Biochemist: The target is a DUF6624 domain-containing protein from Nocardia beijingensis, with this sequence: MPLLRQSVAEGKADRVHLAYLDDRVRTREKRPQVYGTQSLGLGGQICLLPIETLGRVNDRRAELGLPPLKEEDIANAWTIDEILVLSITY

The starting binder is a nanobody, numbered sequentially along its chain: EVQLQASGGGLVQAGGSLRLSCAASRSILDLNELGWYRQAPGKQRELVASINFLDILYYPDSVKGRFAISRDNAENTVYLQMNSLKPEDTAVYYCNTWDFRLREFWGQGTQVTVSS

The two are predicted to dock like this:
Amino acid sequence: MPLLRQSVAEGKADRVHLAYLDDRVRTREKRPQVYGTQSLGLGGQICLLPIETLGRVNDRRAELGLPPLKEEDIANAWTIDEILVLSITY
Amino acid sequence: EVQLQASGGGLVQAGGSLRLSCAASRSILDLNELGWYRQAPGKQRELVASINFLDILYYPDSVKGRFAISRDNAENTVYLQMNSLKPEDTAVYYCNTWDFRLREFWGQGTQVTVSS
């Protein structure tokens, strides 16, 4: 991650790539994502993975030029407690 | 673009076992969820097993404890181990996947027939 972060300082398009990678790393570690770029399928149902500070996610996306998430999708996002329970009980 | 090839179907007696394979044309580490569906004549296609990139598994009650999904990342292949098979399990079995851009891809089916 350090080398990628250094590269991102050179352009906004590179910052979007880092944002996707950061969210991907966080979600694989079962931590809330920052930009809402990652979803999870379970039993044919797809919802966003948990998002850090949900009320500010569209502000963070706007800073990178990403389109806002729909309110419906934010409301239906998996919670971190749901992900942790599903990961333990399978 | 992902191409999926399902195989391993056949005729088996009730109580028997069968293992289905689904080979993917690219790394399955880059896929969000992989699953097995089945469709019997006159019925809707139904999900019978899935595994996602967090290794969370899903089975409906009708197959829970009898079917097991697994994957081999090195071979880009997903398996469905079917045990204690019943005539009601007779169907065409399909594998499918979603990528991280939420695009869905389906394999061609493989017939499983369970005789009484």
């Amino acid at each position: 991650m350090p080398l990628l972060r250094q590269s991102v300082a050179e352009g906004k398009a590179d910052r979007v790539h880092l944002a996707y990678l950061d969210d991907r790393v966080r979600t694989r570690e079962k931590r809330p994502q920052v930009y809402g770029t990652q979803s999870l399928g379970l039993g044919g149902q797809i919802c966003l993975l948990p998002i850090e500070t949900l009320g500010r996610v569209n502000d963070r996306r706007a800073e990178l030029g990403l389109p806002p998430l729909k309110e419906e999708d934010i409301a239906n996002a998996w919670t971190i407690d749901e992900i942790l329970v599903l990961s333990i009980t399978y | 673009e992902v191409q999926l090839q399902a195989s391993g179907g056949g005729l088996v007696q009730a109580g028997g076992s069968l293992r289905l394979s689904c080979a993917a044309s690219r790394s399955i580490l880059d896929l969000n969820e992989l699953g097995w569906y089945r469709q019997a004549p006159g019925k809707q296609r139904e999900l019978v097993a899935s595994i996602n990139f967090l290794d969370i598994l899903y089975y409906p009650d009708s197959v829970k404890g009898r079917f097991a999904i697994s994957r081999d990342n090195a071979e880009n292949t997903v398996y469905l181990q079917m045990n204690s098979l019943k005539p009601e399990d007779t169907a065409v079995y399909y594998c499918n996947t979603w990528d991280f851009r939420l695009r869905e891809f389906w394999g061609q089916g493989t017939q499983v027939t369970v005789s009484s």

Where do they meet?

Structural biologist: Every structure and outcome here is a computational prediction, not an assay result. The nanobody's three CDR loops gather around the target's strand and turn from Ser39 to Gly43. CDR2 also reaches the target's helical Arg28 and Leu86, while CDR3 rests against its Arg24 and Ile46. Each step is compared with the parent, the best design so far.

Biochemist: How do serines in place of Leu29 and Glu104 affect recognition?

Structural biologist: Predicted recognition is essentially the same, so the parent stays. Position 29, in CDR1, hydrogen-bonds to the target's Arg28 through its backbone, which serine does too. Position 104, in CDR3, makes no lasting contact either way.

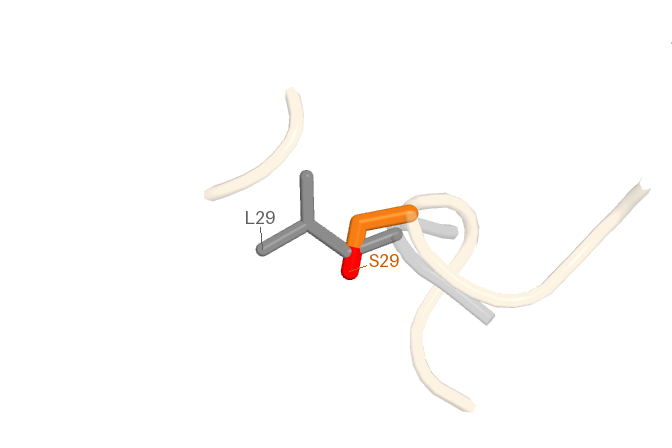
Serine in place of Leu29, with old side chains gray, new ones orange and target residues blue, though none is near enough to appear here. In every panel, a dashed line is a polar contact in that particular model; the description keeps to bonds found in a majority of the models.

Biochemist: What happens to binding with glycine in place of Asn52?

Structural biologist: Predicted binding drops sharply. This CDR2 asparagine lies against the target's Leu40 and hydrogen-bonds to the backbone of its Gly41. Glycine has no side chain for either job and may loosen the loop; the variant cannot be placed reliably on the target.

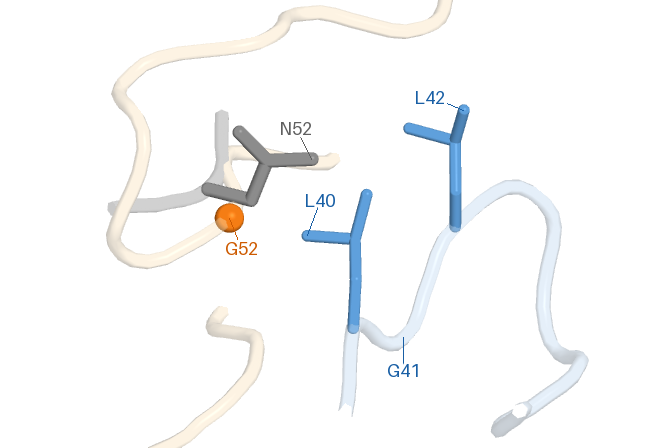
Glycine in place of Asn52, beside the target's Leu40, Gly41 and Leu42.

Biochemist: Is tyrosine in place of Leu54 beneficial?

Structural biologist: Yes, it is predicted to be, and it enters the parent. In CDR2, leucine touches the target's Arg28 and Leu40. Tyrosine gives up Arg28, keeps Leu40, adds Thr27, Lys30, Leu49 and Ile83, and hydrogen-bonds to Thr27's backbone. A longer ring with a polar tip seems to suit this largely greasy pocket. The binder's Glu33 also gains a hydrogen bond to the target's Gly44 backbone.

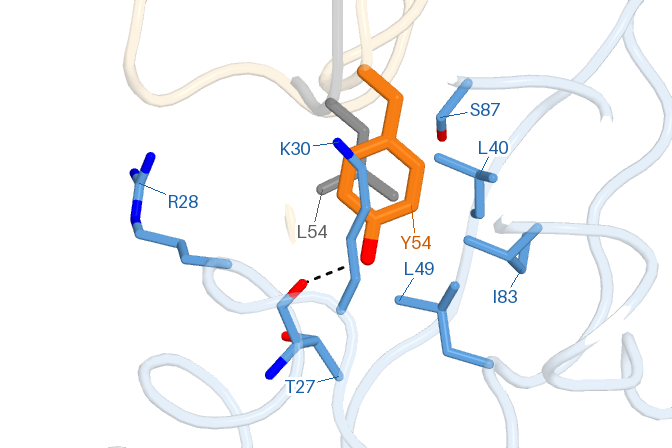
Tyrosine in place of Leu54, among the target's Thr27, Arg28, Lys30, Leu40, Leu49 and Ile83.

Biochemist: How does recognition respond to tyrosine in place of Asp55 with valine in place of Ile56?

Structural biologist: It suffers in the prediction, and the pose becomes uncertain. In CDR2, Asp55 has no stable partner, while Ile56 nestles against the target's Leu42 and Leu86. The shorter valine might weaken that packing, but either mutation could be responsible.

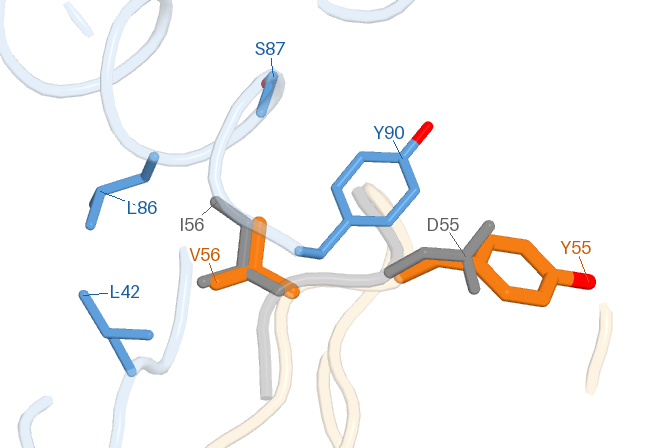
Tyrosine in place of Asp55 and valine in place of Ile56, near the target's Leu42, Leu86, Ser87 and Tyr90.

Biochemist: Suppose tyrosine goes in place of Glu33. What happens to binding?

Structural biologist: Predicted binding falls steeply, with no dependable pose. This CDR1 glutamate lies along the target's Gly41 and Leu42 and hydrogen-bonds to the backbone at Gly43 and Gly44. Carboxylates suit exposed backbone amides, and this parent may depend on that grip.

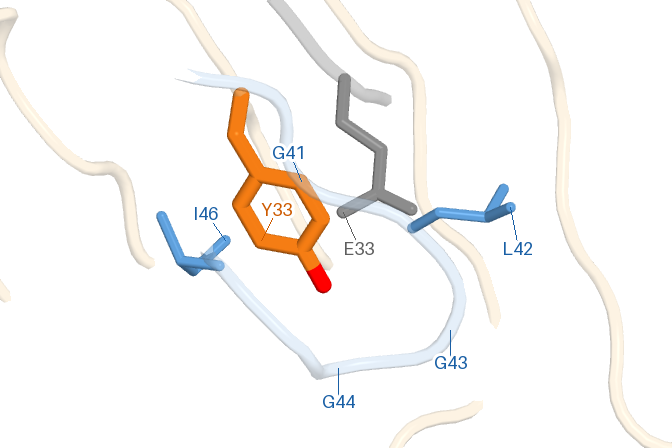
Tyrosine in place of Glu33, by the target's Gly41 to Gly44 and Ile46.

Biochemist: Can tyrosine in place of Arg101 be considered helpful?

Structural biologist: No, it is predicted to be detrimental. The CDR3 arginine has no consistent contact, whereas tyrosine touches the target's Tyr20. An added contact need not help, and the contacts leave this loss unexplained.

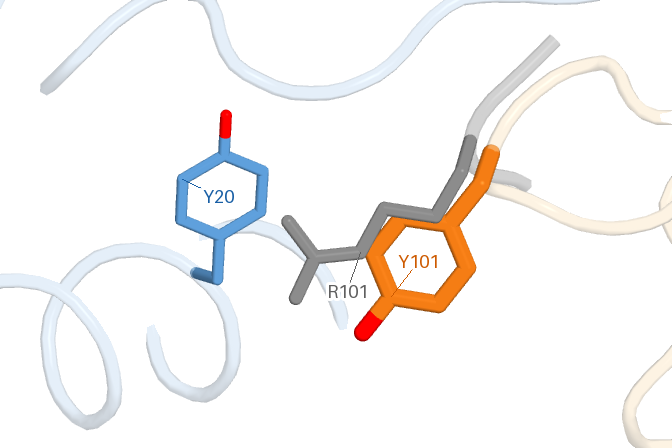
Tyrosine in place of Arg101, beside the target's Tyr20.

Biochemist: What does lysine in place of Ser50 do to recognition?

Structural biologist: Modelled recognition suffers badly, and no convincing complex emerges. This small CDR2 serine hydrogen-bonds to the target's Gly43 backbone. A long, charged lysine probably has no room so close to the turn.

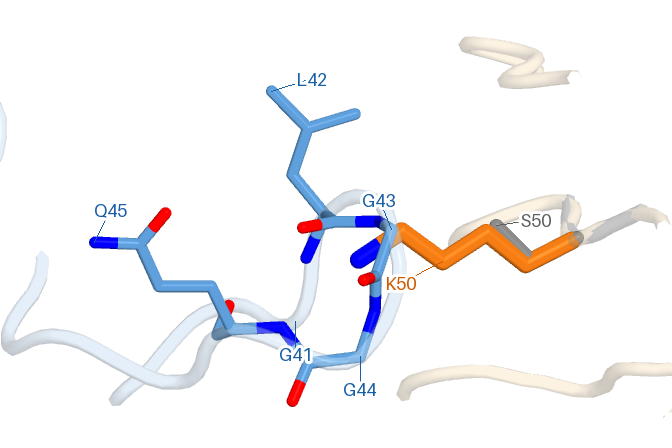
Lysine in place of Ser50, laid onto the parent's pose beside the target's Gly41 to Gln45.

Biochemist: What becomes of binding with tyrosine in place of Asn32 and glutamine in place of Phe53?

Structural biologist: It is predicted to decrease greatly, leaving the pose unresolved. Asn32, in CDR1, hydrogen-bonds to the target's backbone at Ser39 and Gly41 and touches its Leu40. Phe53, in CDR2, leans on the target's Arg28. Losing either the compact amide or the ring against arginine could matter; this step cannot separate them.

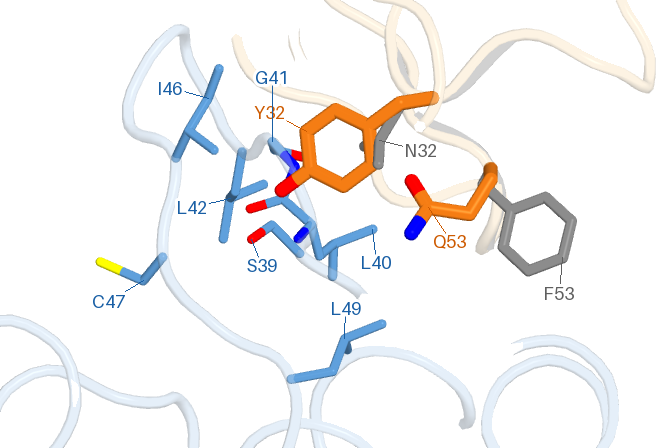
Tyrosine in place of Asn32 and glutamine in place of Phe53, laid onto the parent's pose near the target's Ser39 to Leu42, Ile46 and Leu49.

Biochemist: Is phenylalanine in place of Arg101 an advantage?

Structural biologist: No, predicted engagement is worse. Neither side chain holds a contact with the target. Since both aromatics lose here, arginine may help through its charge or the loop's shape, though the contacts cannot say.

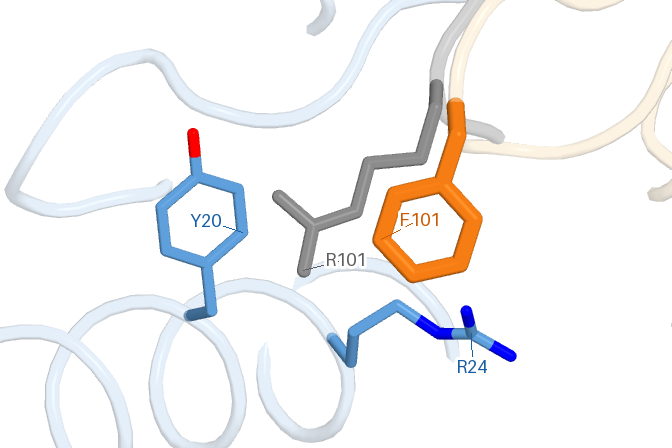
Phenylalanine in place of Arg101, near the target's Tyr20 and Arg24.

Biochemist: How is recognition with tyrosine in place of Ile56?

Structural biologist: Far poorer in the prediction, without a trustworthy pose. Isoleucine meets the target's Leu42 and Leu86. Tyrosine brings a hydroxyl to that oily patch, which could be costly if it is buried without a partner.

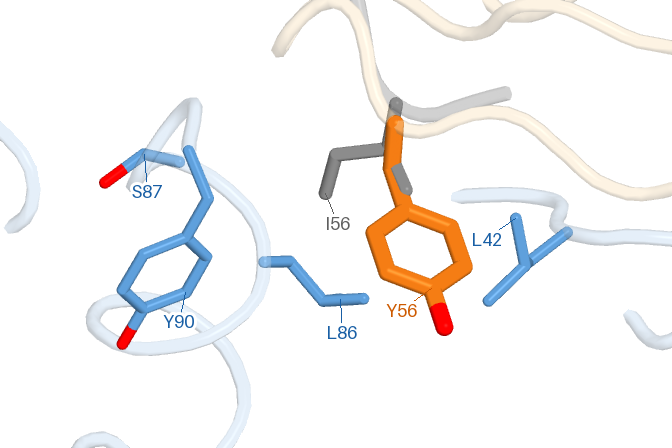
Tyrosine in place of Ile56, near the target's Leu42, Leu86, Ser87 and Tyr90.

Biochemist: With phenylalanine in place of Leu102, what happens to binding?

Structural biologist: Predicted binding decreases. Both side chains at this CDR3 position touch the target's Ser39 and Ile46. The ring finds no new partner, and leucine's shape may simply fit better.

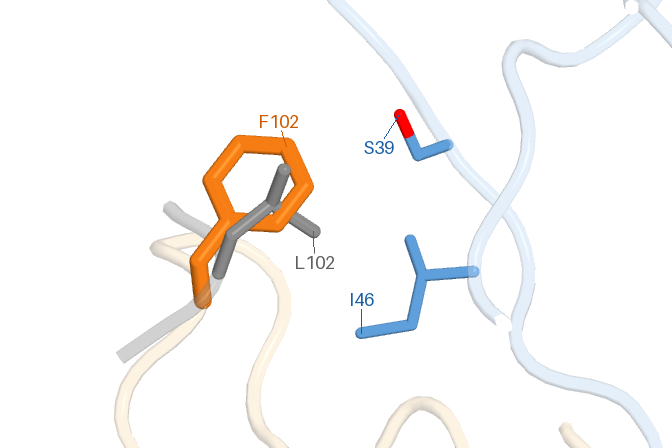
Phenylalanine in place of Leu102, against the target's Ser39 and Ile46.

Biochemist: Does aspartate in place of Phe100 benefit engagement?

Structural biologist: Yes, according to the prediction, and this becomes the parent. The CDR3 phenylalanine rests on the target's Arg24. Aspartate makes no persistent contact at this step, though a negative charge near arginine is plausibly favorable. Elsewhere, the binder's Leu57 now touches the target's Tyr90.

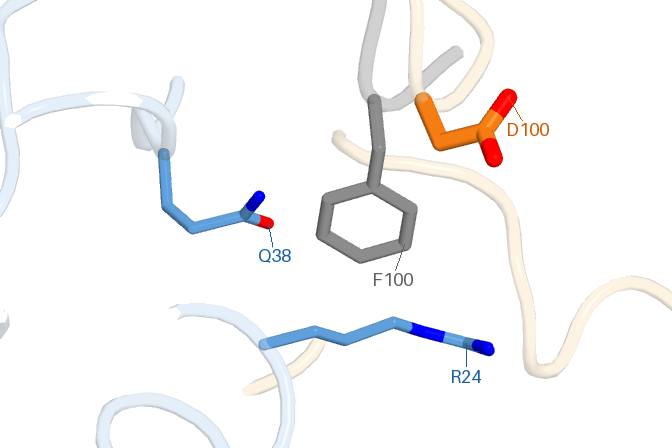
Aspartate in place of Phe100, near the target's Arg24 and Gln38.

Biochemist: On this parent, how does tyrosine in place of Glu33 affect recognition?

Structural biologist: Predicted recognition looks about the same, so glutamate stays. Tyrosine keeps the packing on the target's Gly41 and Leu42 and a hydrogen bond to Gly44's backbone, loses the bond to Gly43, and adds packing on Gly44. The binder's Asn32 rearranges its bonds to the strand and leaves the target's Leu40. Why the mutation is tolerated with Asp100 but not Phe100 is unclear from the contacts.

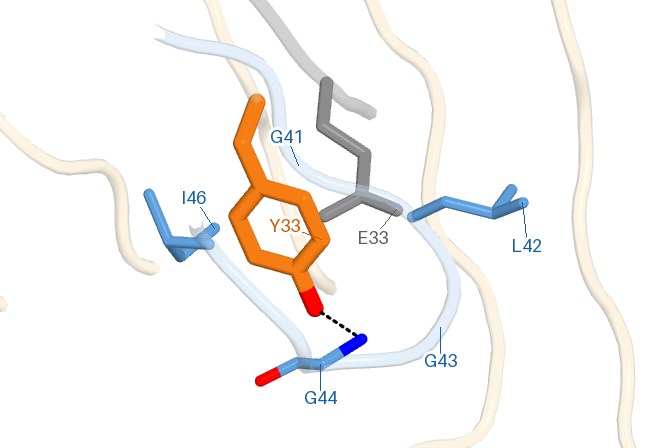
Tyrosine in place of Glu33 in the Asp100 parent, by the target's Gly41 to Gly44 and Ile46.

Biochemist: What if tryptophan goes in place of Tyr54?

Structural biologist: Binding is expected to decrease. Tryptophan still hydrogen-bonds to the target's Thr27 backbone and meets its Lys30, Leu40, Leu49 and Ile83. But packing on Thr27 disappears, and the binder's Leu57 leaves the target's Tyr90. The broader ring may nudge CDR2 out of position.

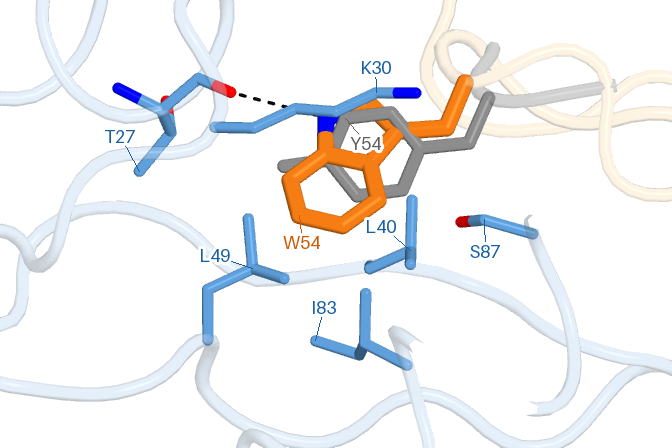
Tryptophan in place of Tyr54, among the target's Thr27, Lys30, Leu40, Leu49 and Ile83.

Biochemist: Are asparagine in place of Asp30 and isoleucine in place of Leu57 beneficial together?

Structural biologist: No, the pair is predicted to be detrimental. In CDR1, Asp30's salt bridge with the target's Arg24 becomes a neutral hydrogen bond. In CDR2, isoleucine lacks leucine's contact with the target's Tyr90. Either loss could account for it.

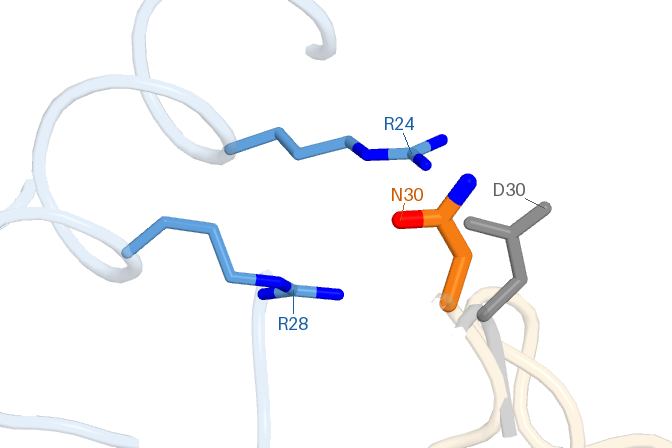
Asparagine in place of Asp30, near the target's Arg24 and Arg28.

Biochemist: How does recognition fare with phenylalanines in place of Ile56 and Tyr58?

Structural biologist: Predicted recognition improves, and both carry forward. Ile56 touches the target's Leu42 and Leu86; phenylalanine leaves Leu42 but spans Leu40, Ile83, Leu86, Ser87 and Tyr90. Position 58 sits on the target's Gly43 either way, and the binder's Leu57 gains a backbone hydrogen bond to Tyr90. The wider packing suggests that position 56 welcomes a ring lacking a hydroxyl, but that mutation is not tested alone, and the tyrosine result comes from an earlier parent.

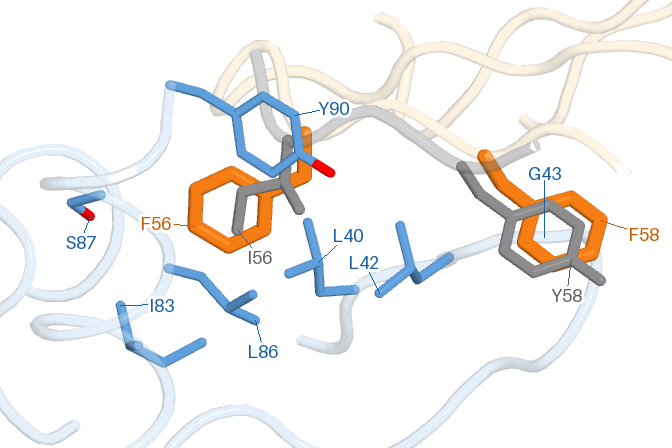
Phenylalanines in place of Ile56 and Tyr58, near the target's Leu40, Gly43, Ile83, Leu86, Ser87 and Tyr90.

Biochemist: What happens to binding with phenylalanine in place of Tyr54 and alanine in place of Leu57?

Structural biologist: Predicted binding decreases drastically, and the placement is no longer credible. Phenylalanine lacks the hydroxyl that bonds to the target's Thr27 backbone, while alanine has little to lay against its Tyr90. Both may contribute.

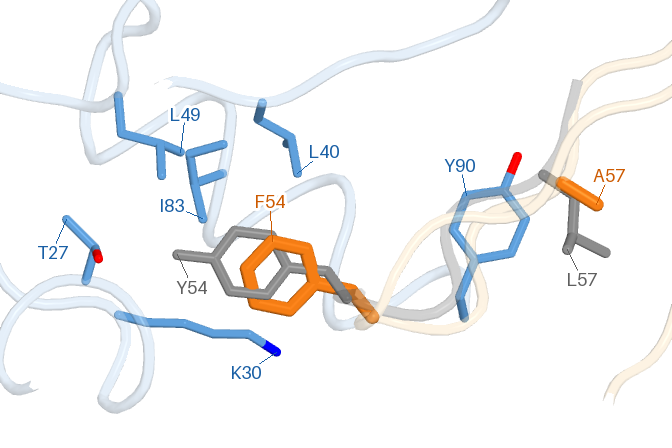
Phenylalanine in place of Tyr54 and alanine in place of Leu57, laid onto the parent's pose near the target's Thr27, Lys30, Leu40, Leu49, Ile83 and Tyr90.

Biochemist: Which design is best overall?

Structural biologist: The one carrying Tyr54, Phe56, Phe58 and Asp100: EVQLQASGGGLVQAGGSLRLSCAASRSILDLNELGWYRQAPGKQRELVASINFYDFLFYPDSVKGRFAISRDNAENTVYLQMNSLKPEDTAVYYCNTWDDRLREFWGQGTQVTVSS

It is predicted to bind far better than the start, with a confidently modelled interface in which Asp100 now joins Asp30 in forming salt bridges to the target's Arg24.

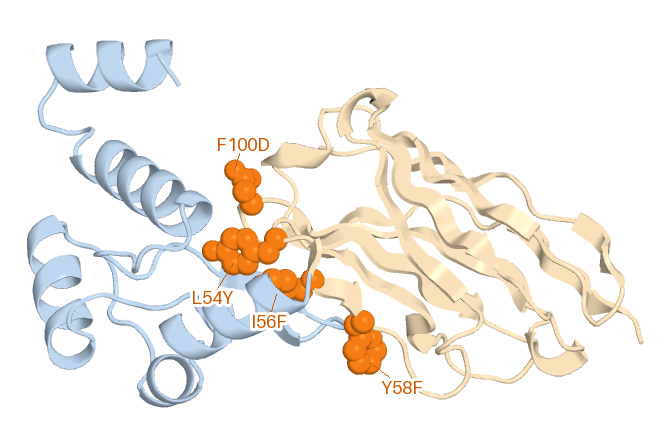
The final complex, with the target pale blue, the binder pale orange and the changed side chains as orange spheres.

Biochemist: So what does this target want from a binder?

Structural biologist: The predictions favor short polar side chains against the backbone of the target's central strand and turn: the binder's Asn32, Ser50 and Asn52, supported by Glu33, where tolerance for tyrosine depends on the parent. They favor aromatic packing from CDR2 around the target's Leu40 and Ile83, with tyrosine at 54 reaching Thr27's backbone and, less certainly, phenylalanine at 56. Designs that do well also keep Phe53 on the target's Arg28, Leu57 on its Tyr90, Trp98 and Leu102 on its Ile46, and aspartates at 30 and 100 facing its Arg24.

They argue against glycine at 52, lysine at 50, tryptophan at 54, tyrosine at 56, phenylalanine at 102, and tyrosine or phenylalanine at 101. Extra bulk appears to pay only where it fits the target's surface and its polar atoms find partners.